# Tuning a minibinder against YecD

The target is the isochorismatase family protein YecD from Enterobacteriaceae: MTKTACDAFYRTTLDSLLKQNEINELVVCGCATDYCVDTTVKNGVSRGYAITVASDAHTTADRTSVSAEALIQHHNEVWANLSIPAIRWR

The starting design is a 65-residue minibinder: NVKVESFKGYYEELREAAKFLENKESREALKEFISKLPGVEILEINDNFFLLRFPDKGIVALFIF

Backbone model:
């Protein structure tokens, strides 16, 4: 696992590149599901980008208490619900 | 605003390659494959992410590792 930045936006040229190219929507894929992918998805949403996660194009490793497969499925579920209005979370 | 969608049927090699980008040789192989795809625009390739535009698909994809 690369440890340099668990967020593709943090201290990178990503935000500037997207603005220069007038890009407002991203498809996100890669590794690791529960680390850099998750962090980048949520940061992108907070910055105002429309994020589409490629549900079958991210992966992770087994963790001590949870399998890679469960992590992948769980995160796809979590991300799909991020655009639901807050009142539904009650 | 987040959607979660399957990318089945989309350049199958890119979909699978996205899962192995922790490996430097895999990143180099993906760069070579991308350079041969017609109509793909490389916006950025660096040590933190790949950012590619696919005009024929109408998307911009961010590959994280």

The binder's first strand pairs with the target from Ile51 to Ser55, and its fourth from Val27 to Cys31. Its first helix lies against the target's loop around Asp56, while its middle strands cover the target's helical Leu14, Leu17 and Leu18. All structures and outcomes here are computed predictions, untested by experiment.

Each step makes substitutions in the running best, initially the starting design.

## 1. E5I + E22K + A61I

This variant seems, by prediction, to bind about as strongly as the running best. Binder Ile5 keeps the glutamate's backbone hydrogen bonds to target Val53 and Ser55, which need no particular side chain. Binder Ile61 packs against target Val27, which alanine only grazed, and binder Lys22 trades target Cys31 for Thr59. None is carried forward.

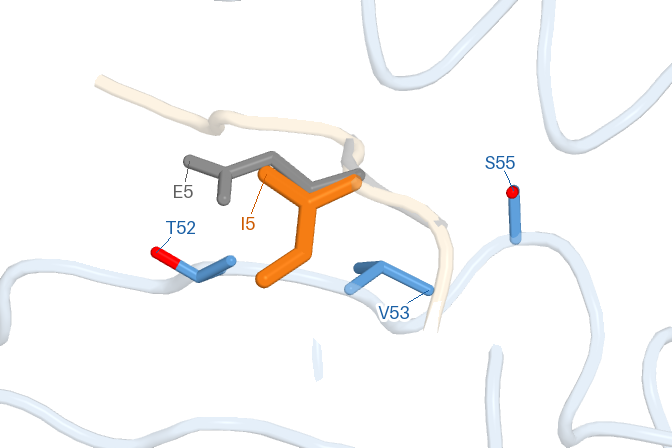
E5I beside target Thr52, Val53 and Ser55, with the old side chain gray, the new one orange and target residues blue. The close-ups each come from a single predicted structure, whose polar contacts are dashed; the text goes by what most predictions agree on, which may be fewer bonds.

## 2. E5I + S6R + L21I

The predicted outcome is a large gain of affinity. Binder Ile5 again preserves the strand pairing. Binder Arg6 gives up serine's hydrogen bonds but lies against target Asp56, where a positive charge plausibly suits. In the helix, binder Ile21 settles onto target Gly30 and Cys31, where leucine made only glancing contact. The credit cannot be divided, and all three substitutions enter the new running best.

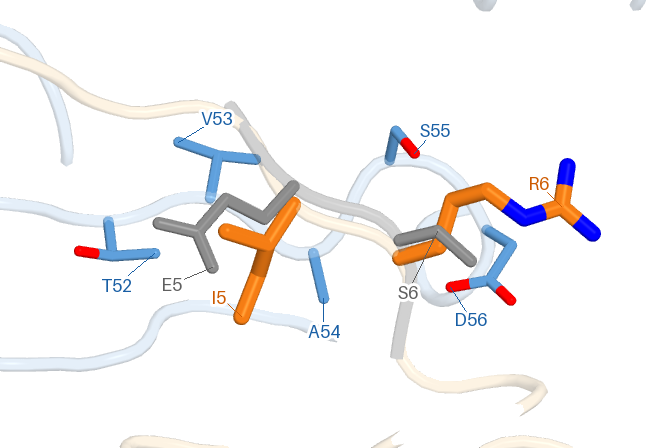
E5I and S6R along target Thr52 to Asp56.

## 3. V4M + E44D

Carrying these substitutions, the binder is expected to bind much less readily. Binder Met4 adds target Val53 and Asn76 to valine's contacts with Ser55, Trp79 and Ala80. Binder Asp44 still touches target Leu17, although binder Phe49 loses that residue and Leu43 loses target Asn21. These modest changes do not explain so large a drop, and the variant is discarded.

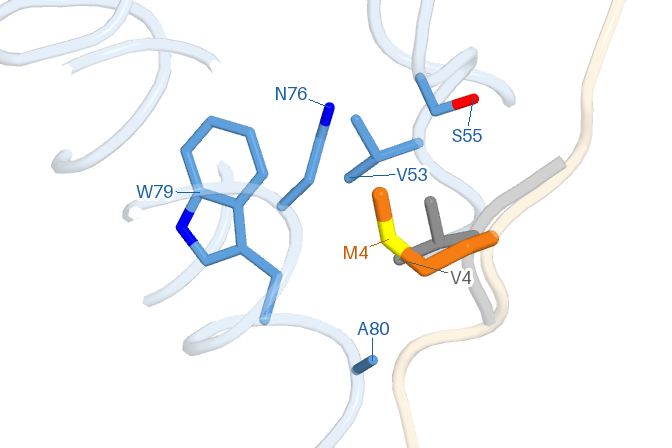
V4M among target Val53, Ser55, Asn76, Trp79 and Ala80.

## 4. A17I + A61V + I64A

These substitutions make the modelled binding worse. Binder Ala64 keeps its backbone bonds and its contact with target Thr40, but no longer reaches Val28, Cys36 or Val37. Binder Val61 only brushes the target, and position 17 makes no steady contact before or after. Binder Arg15 also loses its hydrogen bond to the backbone of target Asp56. No single cause stands out, and the running best stays.

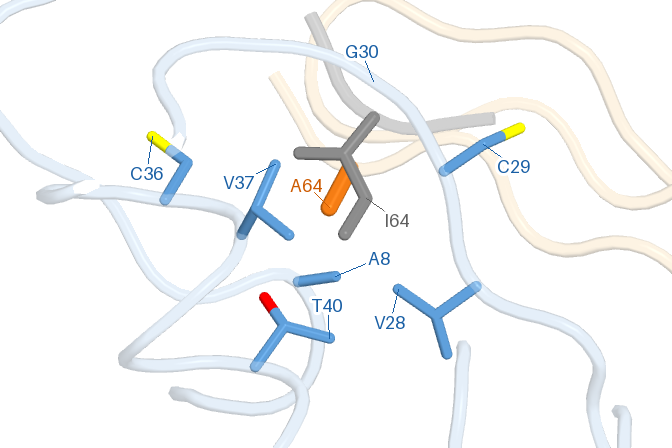
I64A near target Val28, Cys36, Val37 and Thr40.

## 5. R53L + L62F + I64V

With these in place, the binder falls far below the running best in predicted affinity. Binder Phe62 leaves target Leu26 and reaches Ala8, Val28 and Thr40, while binder Val64 lets go of Val28. Binder Leu53 loses arginine's light touch on target Asn21 and Ile23. The ring may disturb neighbouring packing, since binder Leu51 loses target Leu14. Nothing is kept.

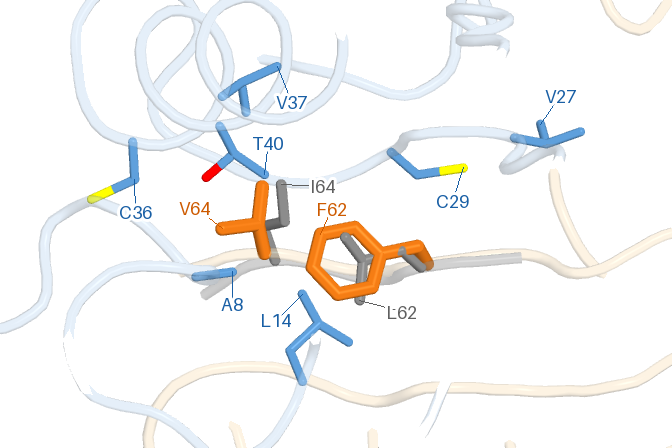
L62F and I64V near target Ala8, Leu14, Cys36 and Thr40.

## 6. V2I + R53E + I64A

What this set does to predicted binding is weaken it greatly. Binder Val2 packed against target Ile51, Trp79 and Leu82, whereas isoleucine merely grazes Ile87, suggesting little room for a larger residue. Binder Glu53 makes no steady contact, Ala64 again covers less of the target, and several hydrogen bonds to target Asp56 vanish. The variant is dropped.

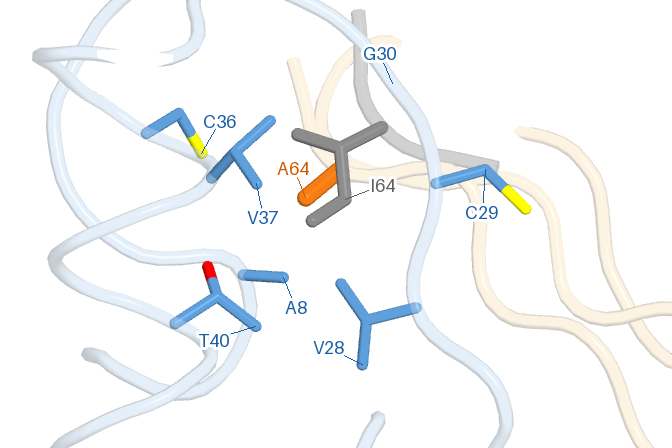
I64A beside target Val28 to Gly30, Cys36, Val37 and Thr40.

## 7. N1I + A18S + L62F

This variant appears in the model to bind far less strongly than the running best. Binder Ile1 lacks the amide with which asparagine could hydrogen-bond to target Ser83, and that contact goes. Binder Ser18 touches target Ala57 as alanine did. Binder Phe62 again abandons target Leu26; its presence in two weaker variants casts suspicion on it without isolating it. The running best is unchanged.

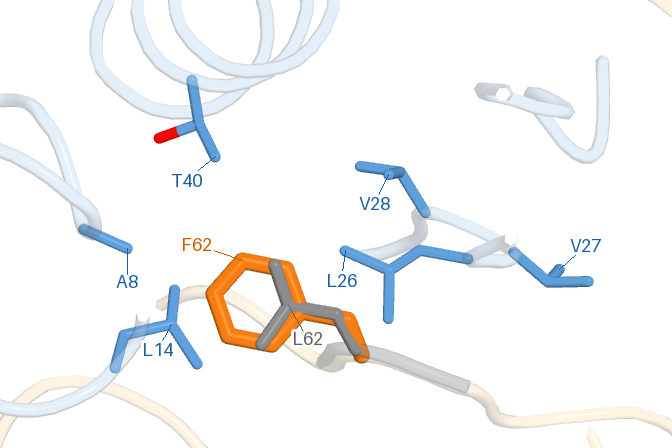
L62F among target Ala8, Leu14, Leu26, Val28 and Thr40.

## 8. R6K + I21S

For this pair, the prediction is a large loss of affinity. Binder Lys6 keeps the positive charge but leaves target Asp56, only brushing Arg88. Binder Ser21 is probably too small and polar to replace isoleucine against target Gly30 and Cys31. Binder Arg15 also loses its salt bridge to target Asp56. Neither substitution is kept.

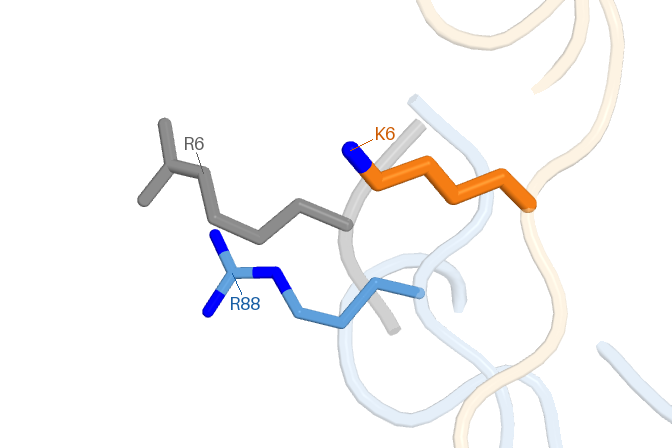
R6K near target Arg88, with the old binder laid onto the new pose.

## 9. R6K + F65H

So changed, the binder is predicted to engage the target much less readily. Binder Lys6 again leaves target Asp56, and neighbouring Phe7 comes off target Val27, Cys29 and Ala54. Binder position 65 loses its backbone hydrogen bond to target Lys3, and the histidine scarcely reaches target Cys31. Together with step 8, this hints that charge alone is insufficient at position 6. The pair is set aside.

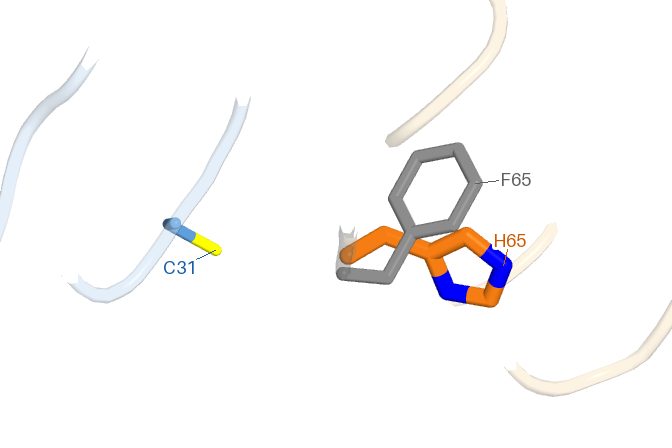
F65H near target Cys31.

## 10. K3L + R6I + L62R

These substitutions make the computed binding far worse. No reliable pose emerges, so there are no new contacts to read. Arginine at binder position 62 would put a charge against target Leu14 and Leu26, a likely penalty. The binder also gives up Lys3, which lay on target Thr52, and Arg6 beside target Asp56. None is retained.

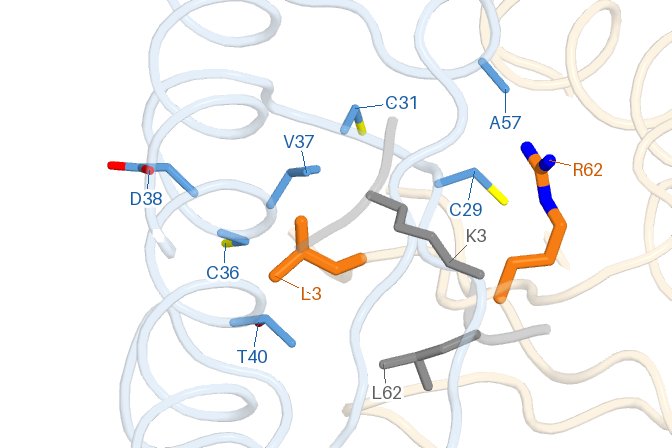
K3L and L62R, with the variant laid onto the earlier design's pose and target residues including Cys29, Cys36 and Thr40 drawn.

## 11. N1Q + I5E

With this pair in place, the binder is predicted to underperform the running best by a wide margin. The pose shifts: neither new residue holds a steady contact, binder Val2 leaves target Trp79 and Leu82, and binder Phe7 moves to target Ile87 and Trp89. Glutamate at position 5 paired normally in the starting design, so the cause may be Gln1 or the combination. The running best stands.

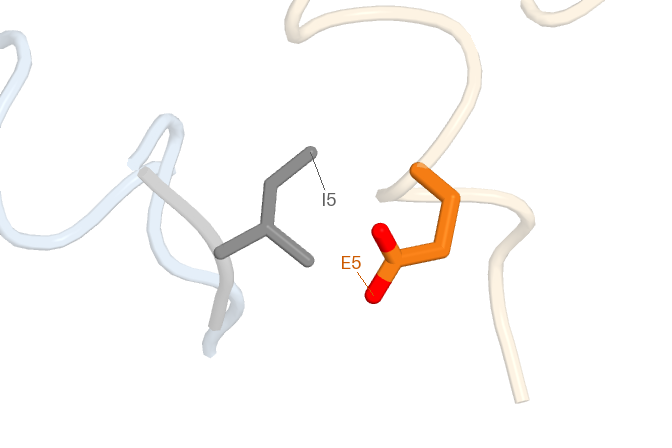
I5E with the old binder laid onto the new pose and no target residue close enough to draw.

## 12. I5K + R15H + F63H

The expected effect on binding is a severe weakening. Binder Lys5 keeps the strand pairing, and His63 still touches target Cys29, adding Gly30. Binder His15, shorter than arginine and mostly uncharged, loses both the salt bridge and the hydrogen bond to target Asp56. That is the likeliest cause, though it is not isolated. The variant is dropped.

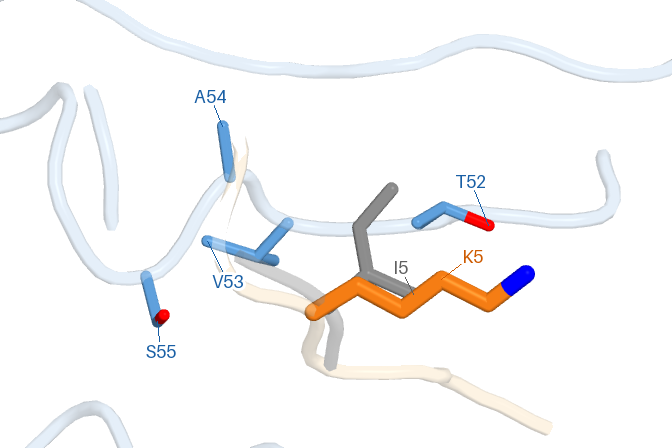
I5K beside target Thr52 to Ser55.

## 13. F49V + L62P

This variant seems likely, by prediction, to bind far less strongly, and the model cannot place it with confidence. Proline lacks the backbone NH that binder Leu62 used in pairing with the target strand at Val27 and Cys29. Valine at binder position 49 would also offer target Leu14 and Leu17 less surface than phenylalanine. Either could contribute, and neither is kept.

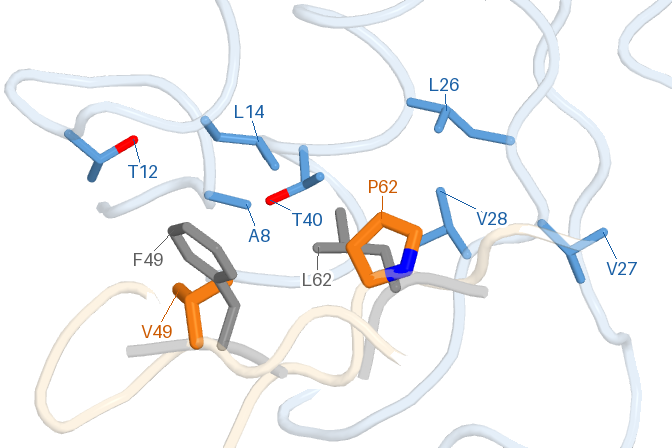
L62P and F49V with target residues including Thr12, Leu14, Leu26 and Val27.

## 14. V2Y + I21V + R53Q

The predicted outcome is a steep loss of affinity. The pose shifts, none of the new residues holds a steady contact, and binder Lys3 unpairs from target Ile51 and Val53. As with isoleucine in step 6, tyrosine may be too bulky for the space that binder Val2 fills. The running best remains.

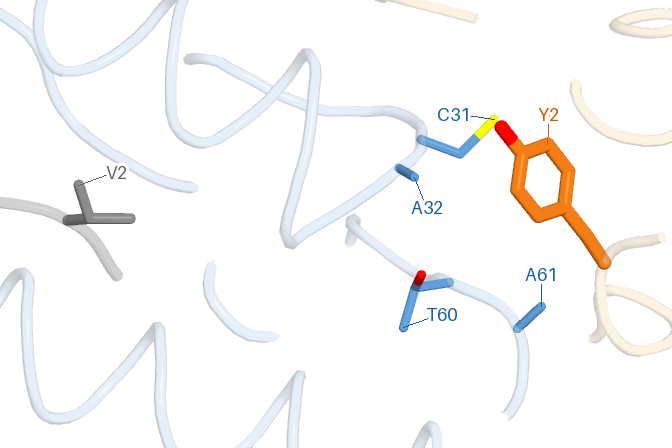
V2Y near target Cys31, Ala32, Thr60 and Ala61, with the old binder laid onto the new pose.

## 15. V4M + I64A

Carrying this pair, the binder is predicted to bind more readily. Binder Met4 again extends to target Val53 and Asn76, its flexible chain plausibly suiting the surface beside Trp79. Binder Ala64 sheds side-chain contacts but keeps its backbone bonds to target Cys29 and Cys31, while binder Asn48 and Phe49 gain target Thr12 and Ala8, respectively.

Both substitutions appeared earlier in weaker variants, so either their companions were responsible there or they work best together. Both enter the new running best.

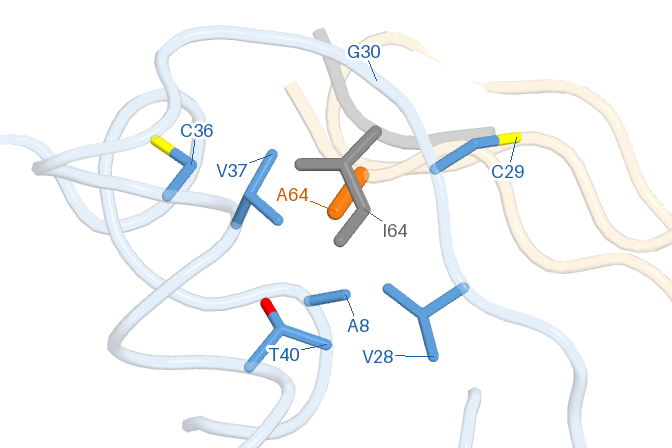
I64A with target Ala8, Val28 to Gly30, Cys36, Val37 and Thr40.

## 16. V2W + F7M + A64S

These substitutions make the modelled binding much worse. Binder Ser64 adds hydrogen bonds to target Thr40 and the Cys36 backbone, but the pose shifts and binder Lys3 unpairs. Binder Trp2 and Met7 hold none of their predecessors' contacts. Excess bulk at position 2 is again a plausible cause, as is losing the ring that covered target Val27, Cys29, Ala54 and Ala57. Nothing is carried forward.

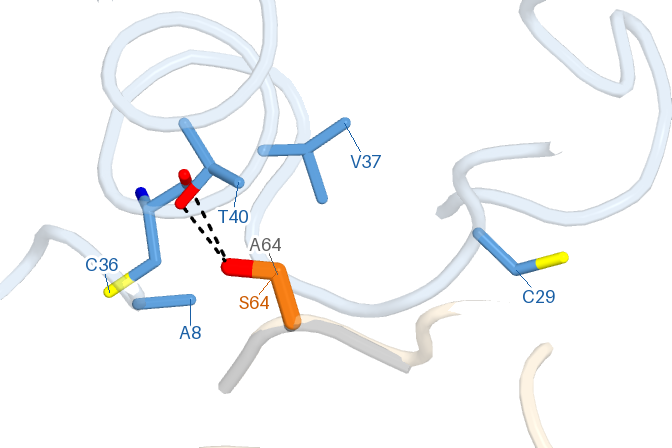
A64S near target Cys29, Cys36, Val37 and Thr40.

## The final design and what the target wants

The best design comes from step 15 and carries V4M + E5I + S6R + L21I + I64A. It has a confidently modelled interface and is predicted to bind far better than the start.

Its sequence is: NVKMIRFKGYYEELREAAKFIENKESREALKEFISKLPGVEILEINDNFFLLRFPDKGIVALFAF

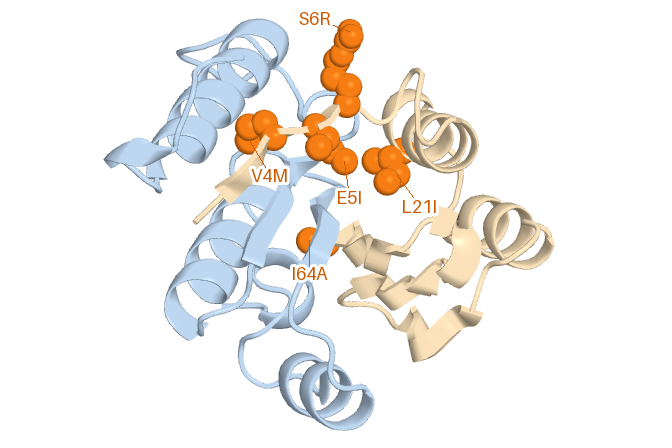
The final complex, with the target pale blue, the binder pale orange and side chains that differ from the start as orange spheres.

The predictions favor a binder that pairs backbones with both target strands, through binder positions 3 and 5 and positions 60, 62 and 64. Around that frame, they favor compact Val2 against target Trp79 and Leu82, Leu62 against target Leu14 and Leu26, and Ile21 against target Gly30 and Cys31. Phenylalanines at binder positions 7 and 49 cover further hydrophobic surface, and Met4 is favored when paired with small Ala64. Among the polar contacts, the predictions favor binder arginines 6 and 15 around target Asp56, and binder Asn1 at target Ser83.

They argue against larger residues at binder position 2, a ring, charge or proline at 62, and replacing either of those arginines. Because every substitution was tried in company, these preferences remain inferences from combinations.